The target was nucleoside 2-deoxyribosyltransferase from Planctomycetota.

Target sequence: MLHVYLAGAVRGTHGGWRDRIPRIDNVCFLHPGAAIPGPDPERRTELYGPADRLAVKRCDVLLAYCDRIEAGHGTAVEIGMAVALGKEVMIVCPSEETRYVWRFAVGCTPTVYSRLEDAIDVIRYAAGQVSGTARCAAT

Starting nanobody, numbered sequentially along the chain: QVQLQESGGGLVQPGGSLRLSCAASGTDLSRNPTGWYRQAPGKERELVASITSRGRTYYAESVEGRFTISRDNVKNTLYLQMNSLKPEDTAMYYCRDFSRASWGQGTQVTVSS

Here is the predicted structure of the unmutated complex.
């Protein structure tokens, strides 16, 4: 089972990007707060940091969708963590403006894509090369 | 300003070999994730092989063990070595720079007796 952590916007205008990600055999997608029950945003903010750090530590790949120009500090921290831990990091910057805004993260790992679909194509083949049957813990 | 030019296609017998090249200008292939796609008549374009900026490679199951993607950083050129070619490998082959979402013009590979 390939564990892929989905870093990027959760809410607002940019929050729907995860809906574009198909189900893929042998891939477990992890995302911020997936393992934390309940709807309380204020309480969940205090819980998201630790849970997200654990999810990043457990992933094989971090896929970051960097489509925001005015925020994304949590995503930037997660990218930095995954790079420091030696994870495979794939950054998607869908425009030249986002590539500029996210230039520090791009500098830490020059594996940058312009389209989410290209990163997903690569993940499908990476999933075909892993062994084992570990459960998707975030479900 | 990004230009990708594929070459090395042609007609080959089953079991034969070809080496495709993709020469790039206006982009640095040694620093970008890149890949080879192919499109057979009446089919969608599919990823065949990819290489990350750090050199990690991924392959479609149908070509694994037969095809090898590589890069020459001095020449800024991406390669696809294709061995043990089969008729189902017949397609137009394209290189793509994932950082710029750019395509080349393609090179035809035809495997037939």
């Amino acid at each position: 089972m390939l564990h892929v952590y989905l870093a990027g916007a959760v809410r607002g205008t940019h929050g729907g990007w995860r809906d574009r990600i198909p189900r893929i055999d042998n891939v477990c997608f992890l995302h911020p707060g997936a393992a934390i029950p309940g709807p309380d945003p204020e309480r969940r903010t205090e819980l998201y940091g630790p849970a997200d750090r654990l999810a990043v530590k457990r992933c094989d790949v971090l896929l970051a969708y960097c489509d925001r120009i005015e925020a994304g500090h949590g995503t930037a921290v997660e990218i930095g963590m995954a790079v420091a831990l030696g994870k495979e990091v794939m950054i998607v910057c869908p425009s030249e403006e986002t590539r500029y805004v996210w230039r520090f993260a791009v500098g830490c790992t020059p594996t940058v894509y312009s389209r989410l679909e290209d990163a997903i194509d690569v993940i499908r083949y990476a999933a075909g090369q892993v062994s084992g049957t570990a459960r998707c813990a975030a479900t | 300003q990004v230009q990708l030019q594929e070459s090395g296609g042609g007609l080959v017998q089953p079991g034969g070999s070809l080496r495709l090249s993709c020469a790039a200008s206006g982009t640095d292939l040694s620093r970008n994730p890149t890949g080879w796609y192919r499109q057979a008549p009446g089919k969608e374009r599919e990823l065949v092989a990819s290489i990350t900026s750090r050199g990690r490679t991924y392959y479609a199951e149908s070509v694994e063990g037969r095809f090898t993607i590589s890069r020459d950083n001095v020449k800024n050129t991406l390669y696809l070595q294709m061995n043990s070619l089969k008729p189902e490998d017949t397609a137009m082959y394209y290189c793509r720079d994932f950082s710029r979402a750019s395509w080349g013009q393609g090179t035809q590979v035809t495997v037939s007796s």

All structures and outcomes here were computed rather than measured, with each effect obtained by comparing predicted interfaces.

## Design 1: Ser53Tyr

Predicted binding worsened with Ser53Tyr in the binder's CDR2. The serine had rested against the target's loop residue Pro110 and hydrogen-bonded to Thr111. The variant could not be placed with confidence, but a tyrosine ring may have been too large to keep that close fit. The starting nanobody remained the parent.

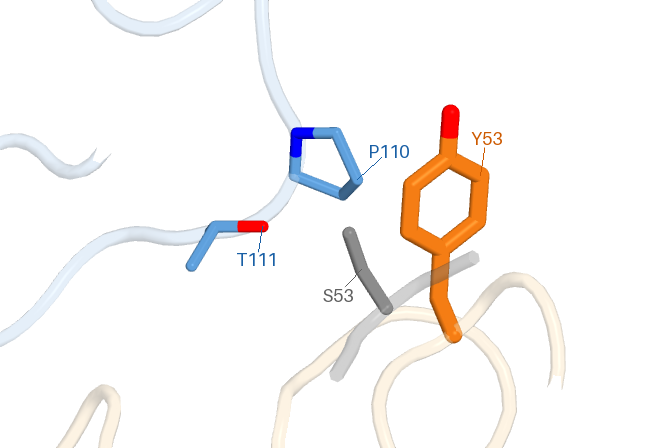
Ser53Tyr beside target Pro110 and Thr111, with the old side chain gray, the new one orange and the target's residues blue. Dashes in these pictures mark polar contacts in a single prediction; the text follows the consensus of the predictions, so the two can differ.

## Design 2: Ser50Glu

With Ser50Glu, also in CDR2, modelled binding came out about equal to the parent's. Ser50 had only grazed the target's Val122, so there was little direct contact to lose. The variant's placement was uncertain, leaving no evidence that the acid had found a partner, and serine was kept.

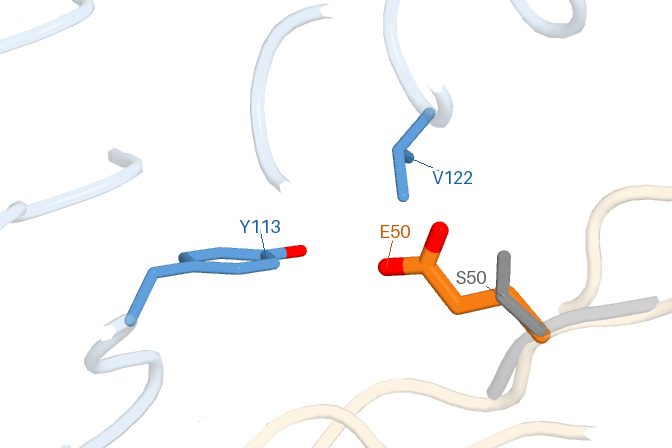
Ser50Glu laid onto the parent's pose, near target Tyr113 and Val122.

## Design 3: Phe98Met

Benchmarked against the parent, the CDR3 variant Phe98Met ranked higher for predicted binding. Both side chains lay against the target's Tyr113, Asp118 and Val122, and both designs had a backbone-to-backbone hydrogen bond with its Ser114. These unchanged contacts did not explain the gain, although flexible methionine may have settled between the loop and helix more easily than a rigid ring. This design became the parent.

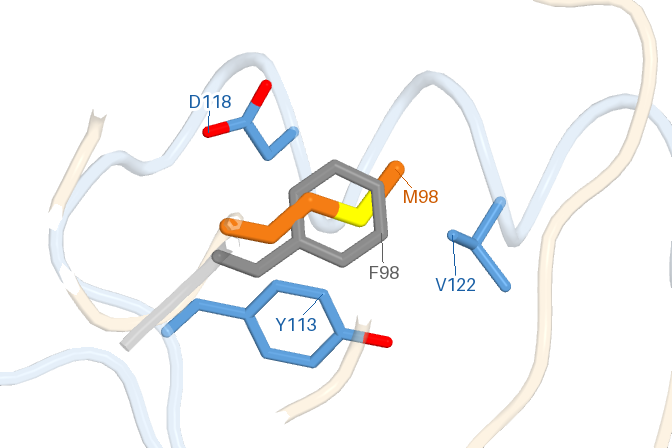
Phe98Met among target Tyr113, Asp118 and Val122.

## Design 4: Ser50Phe

Binding was predicted to worsen sharply with Ser50Phe. A large hydrophobic ring might seem a natural way to close the gap between this CDR2 position and the target's Val122, but no reliable complex emerged. Glutamate had been roughly neutral in the earlier parent, so added size alone was an incomplete explanation; the ring's rigid shape may have mattered.

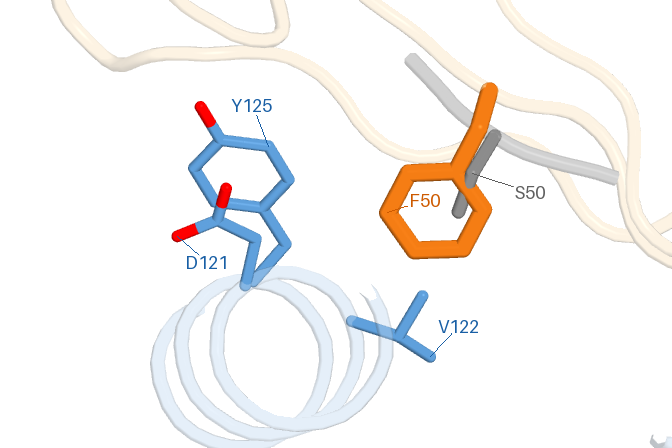
Ser50Phe near target Asp121, Val122 and Tyr125.

## Design 5: Pro33Val

With Pro33Val in CDR1, computed binding came out much weaker than the parent's. The proline had nestled against the target's loop residues Val112 and Tyr113, whereas the variant had no dependable pose. Valine is similar in size and also nonpolar, which suggested that proline's ring shape or its restraint on the backbone was important.

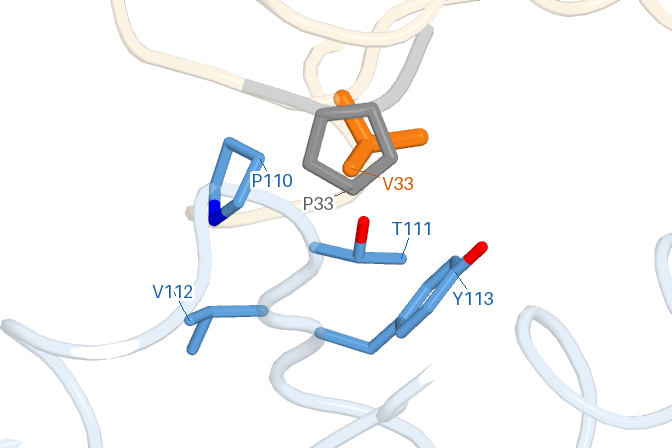
Pro33Val beside the target loop of Pro110, Thr111, Val112 and Tyr113.

## Design 6: Pro33Phe

The Pro33Phe variant ranked far below the parent for predicted binding. An aromatic ring offered more surface to the target's Val112 and Tyr113 than proline did, yet the binder could not be positioned reliably. Extra hydrophobic area apparently could not substitute for proline's compact fit.

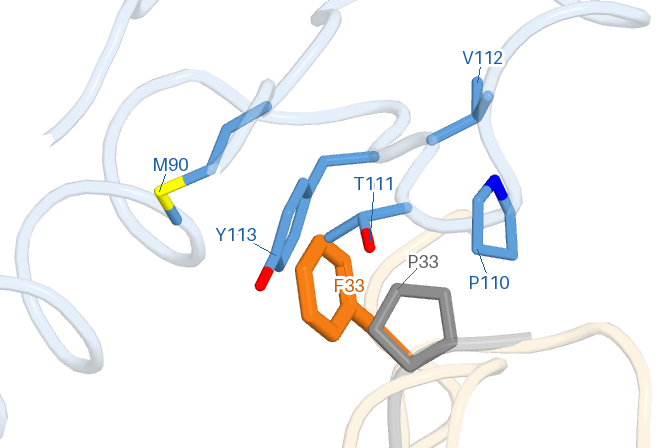
Pro33Phe laid onto the parent's pose, with target Met90 and Pro110 through Tyr113.

## Design 7: Ser99Met

Modelled binding fell steeply with Ser99Met in CDR3. In the parent, this serine hydrogen-bonded to the target's Arg99 and to the backbone of Val112, while its own backbone bonded to the target's Ser114. The variant's pose was unresolved. Methionine lacks a hydroxyl and needs more room, so it probably suited this close, polar setting poorly.

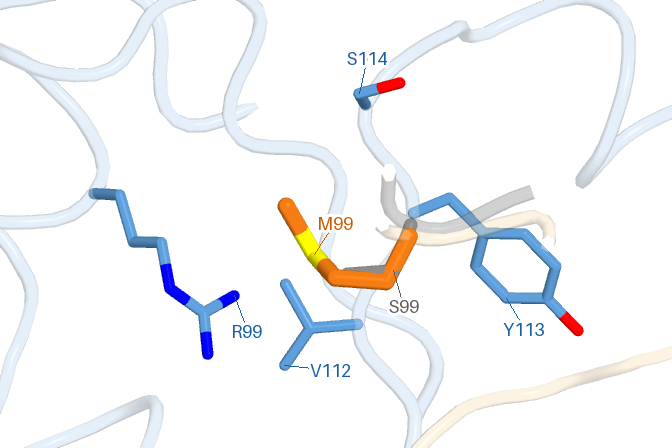
Ser99Met near target Arg99, Val112, Tyr113 and Ser114.

## Design 8: Ser50Arg

With Ser50Arg, predicted binding came out weaker than the parent's. The binder adopted a different pose, in which the arginine lay against the target's Asp19 and formed a salt bridge with it, replacing serine's faint contact with Val122. That bridge belonged to another binding arrangement and so added nothing to the existing interface. Ser50 stayed.

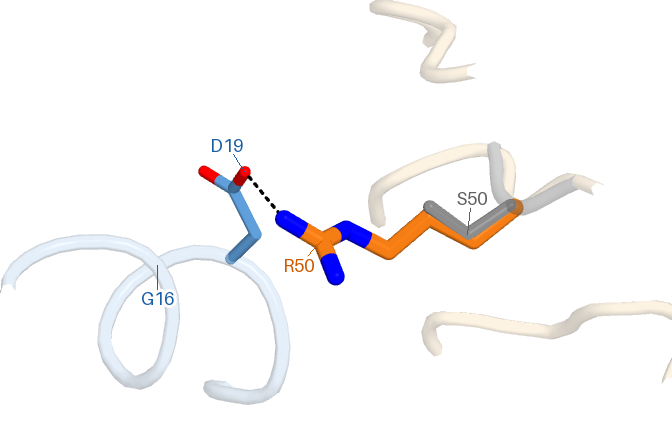
Ser50Arg with the parent laid onto the new pose, near target Gly16 and Asp19.

## Design 9: Pro33Leu

Set against the parent, Pro33Leu ranked much lower for computed binding. Proline's contacts with the target's Val112 and Tyr113 gave way to an uncertain placement. Valine, phenylalanine and leucine had now all cost heavily despite their different sizes, strengthening the inference that CDR1 depended on proline's particular geometry.

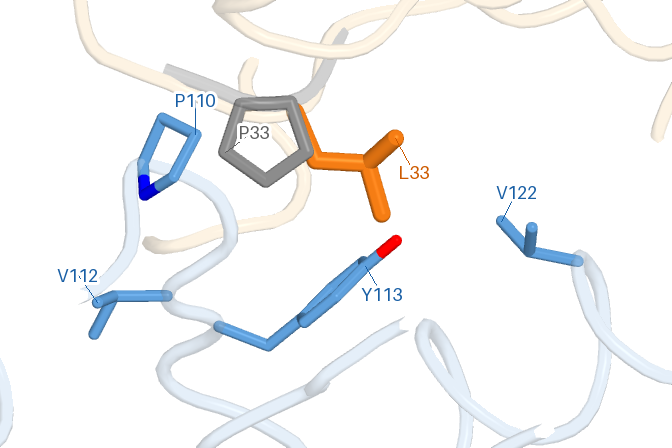
Pro33Leu laid onto the parent's pose, near target Pro110, Val112, Tyr113 and Val122.

## Design 10: Arg96Thr

Predicted binding dropped substantially with Arg96Thr in CDR3. The binder's arginine had lain along the target's helical Asp118 and formed a salt bridge with it, despite the nearby positive charge of the target's Arg115. No trustworthy pose was found for threonine, which is short and neutral. Losing the bridge probably outweighed any relief from repulsion.

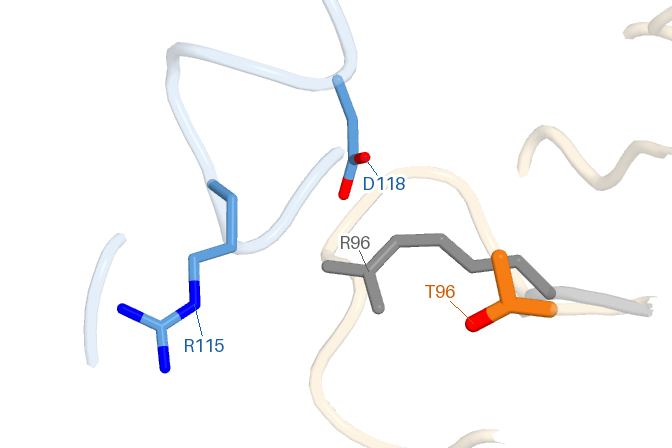
Arg96Thr laid onto the parent's pose, beside target Arg115 and Asp118.

## Design 11: Arg54Tyr

With Arg54Tyr in CDR2, modelled binding came out stronger than the parent's. Arginine had only brushed the target's Glu88 and Pro110. Tyrosine hydrogen-bonded to Glu88, on a strand, and rested against Pro110, a plausible match for a side chain that combines a hydroxyl with a flat ring.

Contacts also shifted elsewhere. The binder's Tyr37 gained packing against the target's Asp118 but lost its hydrogen bond to Asp121. The binder's Arg96 gained a hydrogen bond to Ser114 while giving up packing against Asp118, its Ser99 settled against Val112, and its Leu47 lost contact with Val122. The gain may therefore have been partly indirect. This design, carrying Met98 and Tyr54, became the parent.

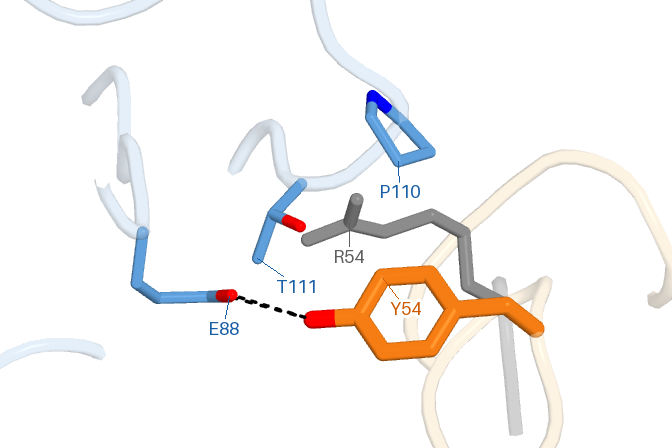
Arg54Tyr beside target Glu88, Pro110 and Thr111.

## Design 12: Arg100Lys

The CDR3 variant Arg100Lys ranked far below the parent for predicted binding. Arginine had formed a salt bridge with the target's Glu96, lain against the target's Arg99 despite their like charges, and bonded through its backbone to Ser114. Lysine merely skimmed Glu96 and Ser114. Keeping the charge was not enough, perhaps because lysine lacks arginine's reach and broad, flat guanidinium group.

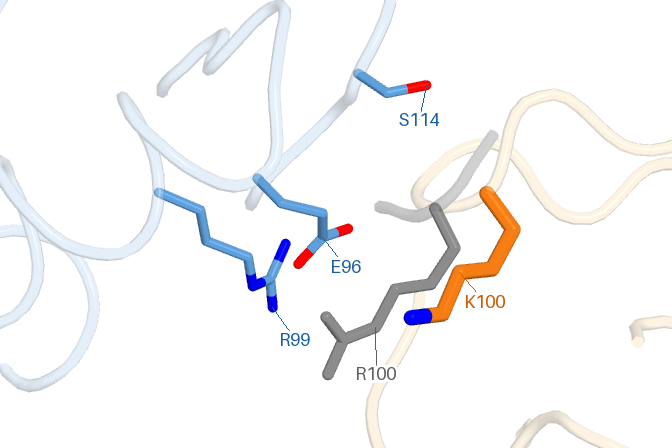
Arg100Lys near target Glu96, Arg99 and Ser114.

## Design 13: Met98Phe

Computed binding worsened greatly with Met98Phe, which restored the starting residue. Methionine had fitted against the target's Tyr113 and Asp118, with backbone hydrogen bonding to Ser114, whereas the variant could not be docked with confidence. The direction agreed with Design 3, but the effect was larger. Phenylalanine may have been less compatible with the interface once Tyr54 was present, though the contacts did not establish this.

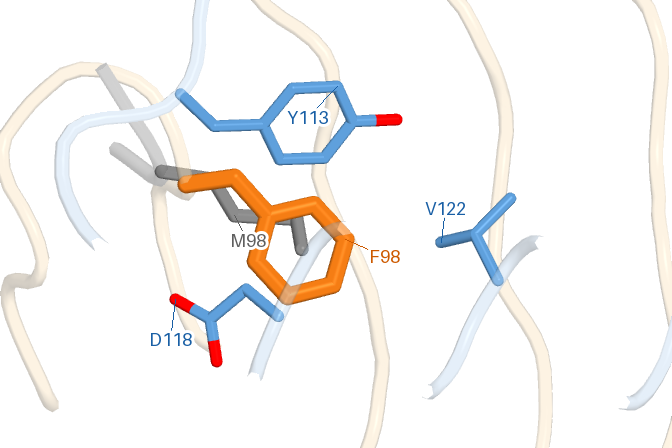
Met98Phe among target Tyr113, Asp118 and Val122.

## Design 14: Met98His

With Met98His, binding was expected to be much weaker than the parent's. The variant's pose was unreliable, so it was unclear whether any of methionine's contacts with the target's Tyr113, Asp118 and Ser114 survived. Both a polar and a nonpolar ring had now fared worse than methionine, consistent with a preference for a flexible chain.

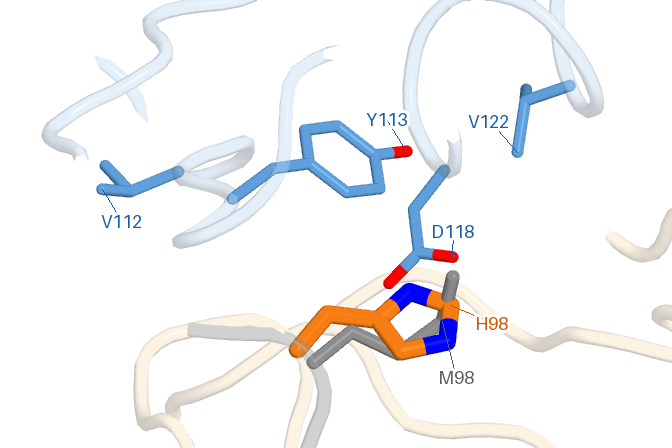
Met98His laid onto the parent's pose, near target Val112, Tyr113, Asp118 and Val122.

## Design 15: Ala101Tyr

Benchmarked against the parent, the CDR3 variant Ala101Tyr ranked far higher for predicted binding. Alanine had made only a glancing contact with the target's Ser114. Tyrosine spread across the target's Pro94, Ser95, Glu96 and Ser114, and hydrogen-bonded to the backbone of Cys93 and Ser95. The binder's framework residue Trp103 also came to rest against the target's Arg115. The ring appeared to cover unused surface while anchoring to exposed backbone groups. This design became the parent.

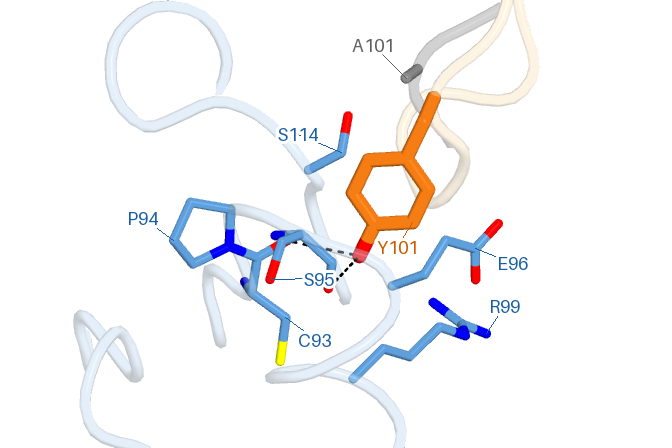
Ala101Tyr with target Cys93, Pro94, Ser95, Glu96, Arg99 and Ser114.

## Design 16: Ser99Pro

Modelled binding declined sharply with Ser99Pro. In this parent, the binder's serine touched the target's Val112 and made a backbone hydrogen bond to the target's Arg99. The variant yielded no credible pose. Proline restricts the backbone and removes both the hydroxyl and the amide hydrogen. Taken with the methionine result, this suggested a need for a small, polar residue able to follow the target loop.

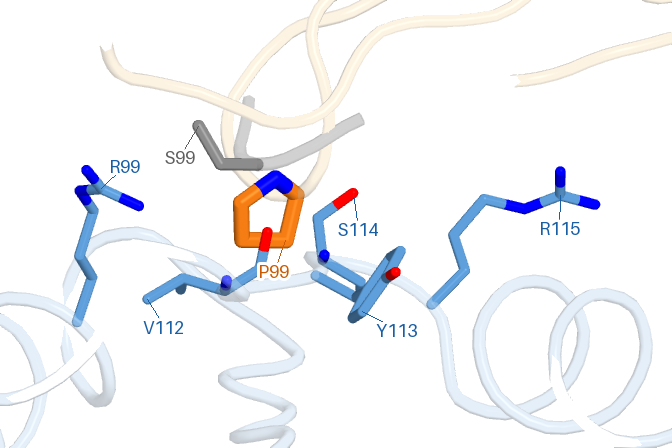
Ser99Pro laid onto the parent's pose, near target Arg99 and Val112 through Arg115.

## The final design

The best design overall was Design 15, carrying Arg54Tyr/Phe98Met/Ala101Tyr. Its predicted binding was far better than that of the starting nanobody, and its interface was modelled with confidence.

Final sequence: QVQLQESGGGLVQPGGSLRLSCAASGTDLSRNPTGWYRQAPGKERELVASITSYGRTYYAESVEGRFTISRDNVKNTLYLQMNSLKPEDTAMYYCRDMSRYSWGQGTQVTVSS

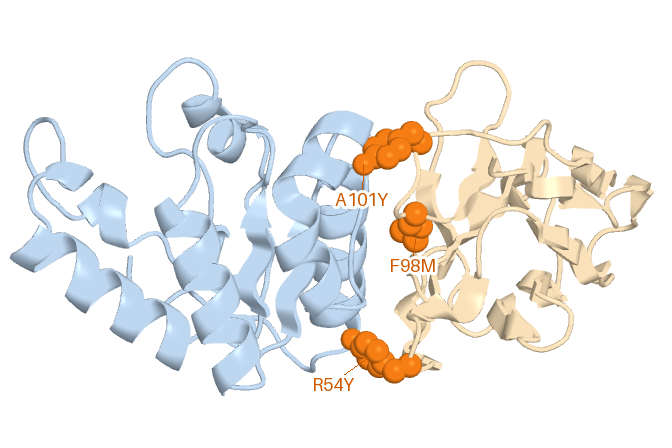
The whole final complex, with the target pale blue, the binder pale orange and the side chains that differ from the start as orange spheres.

## What the predictions favored

The predictions favored a binder that closely followed the target loop from Pro110 to Arg115 and gripped the adjoining helix. Along the loop, the binder needed compact, rigid Pro33 against Thr111 through Tyr113, and did best with small, polar serines at 53 and 99. Flexible Met98 lay between the target's Tyr113 and Asp118, with its backbone bonded to Ser114. The binder's Arg96 supplied a long, positive side chain for Asp118. Arginine was also preferred over lysine at 100, although its salt bridge with the target's Glu96 was absent from the final model.

On the helix, the binder's Tyr37 hydrogen-bonded to Asp118, while its Leu47, Tyr58 and Ala60 gathered around the target's Tyr125. These positions were never varied, so their importance rested on contacts alone.

Tyrosine was favored where a weakly engaged position could gain both packing and hydrogen bonding: binder position 54 beside the target's Glu88 and Pro110, and especially position 101 beside Cys93 through Glu96. A weak contact did not guarantee an opportunity, since nothing tried at position 50 improved on serine. The predictions argued against replacing Pro33 with other hydrophobic residues, putting rings at 53 or 98, using phenylalanine or arginine at 50, placing methionine or proline at 99, and shortening the arginines at 96 and 100.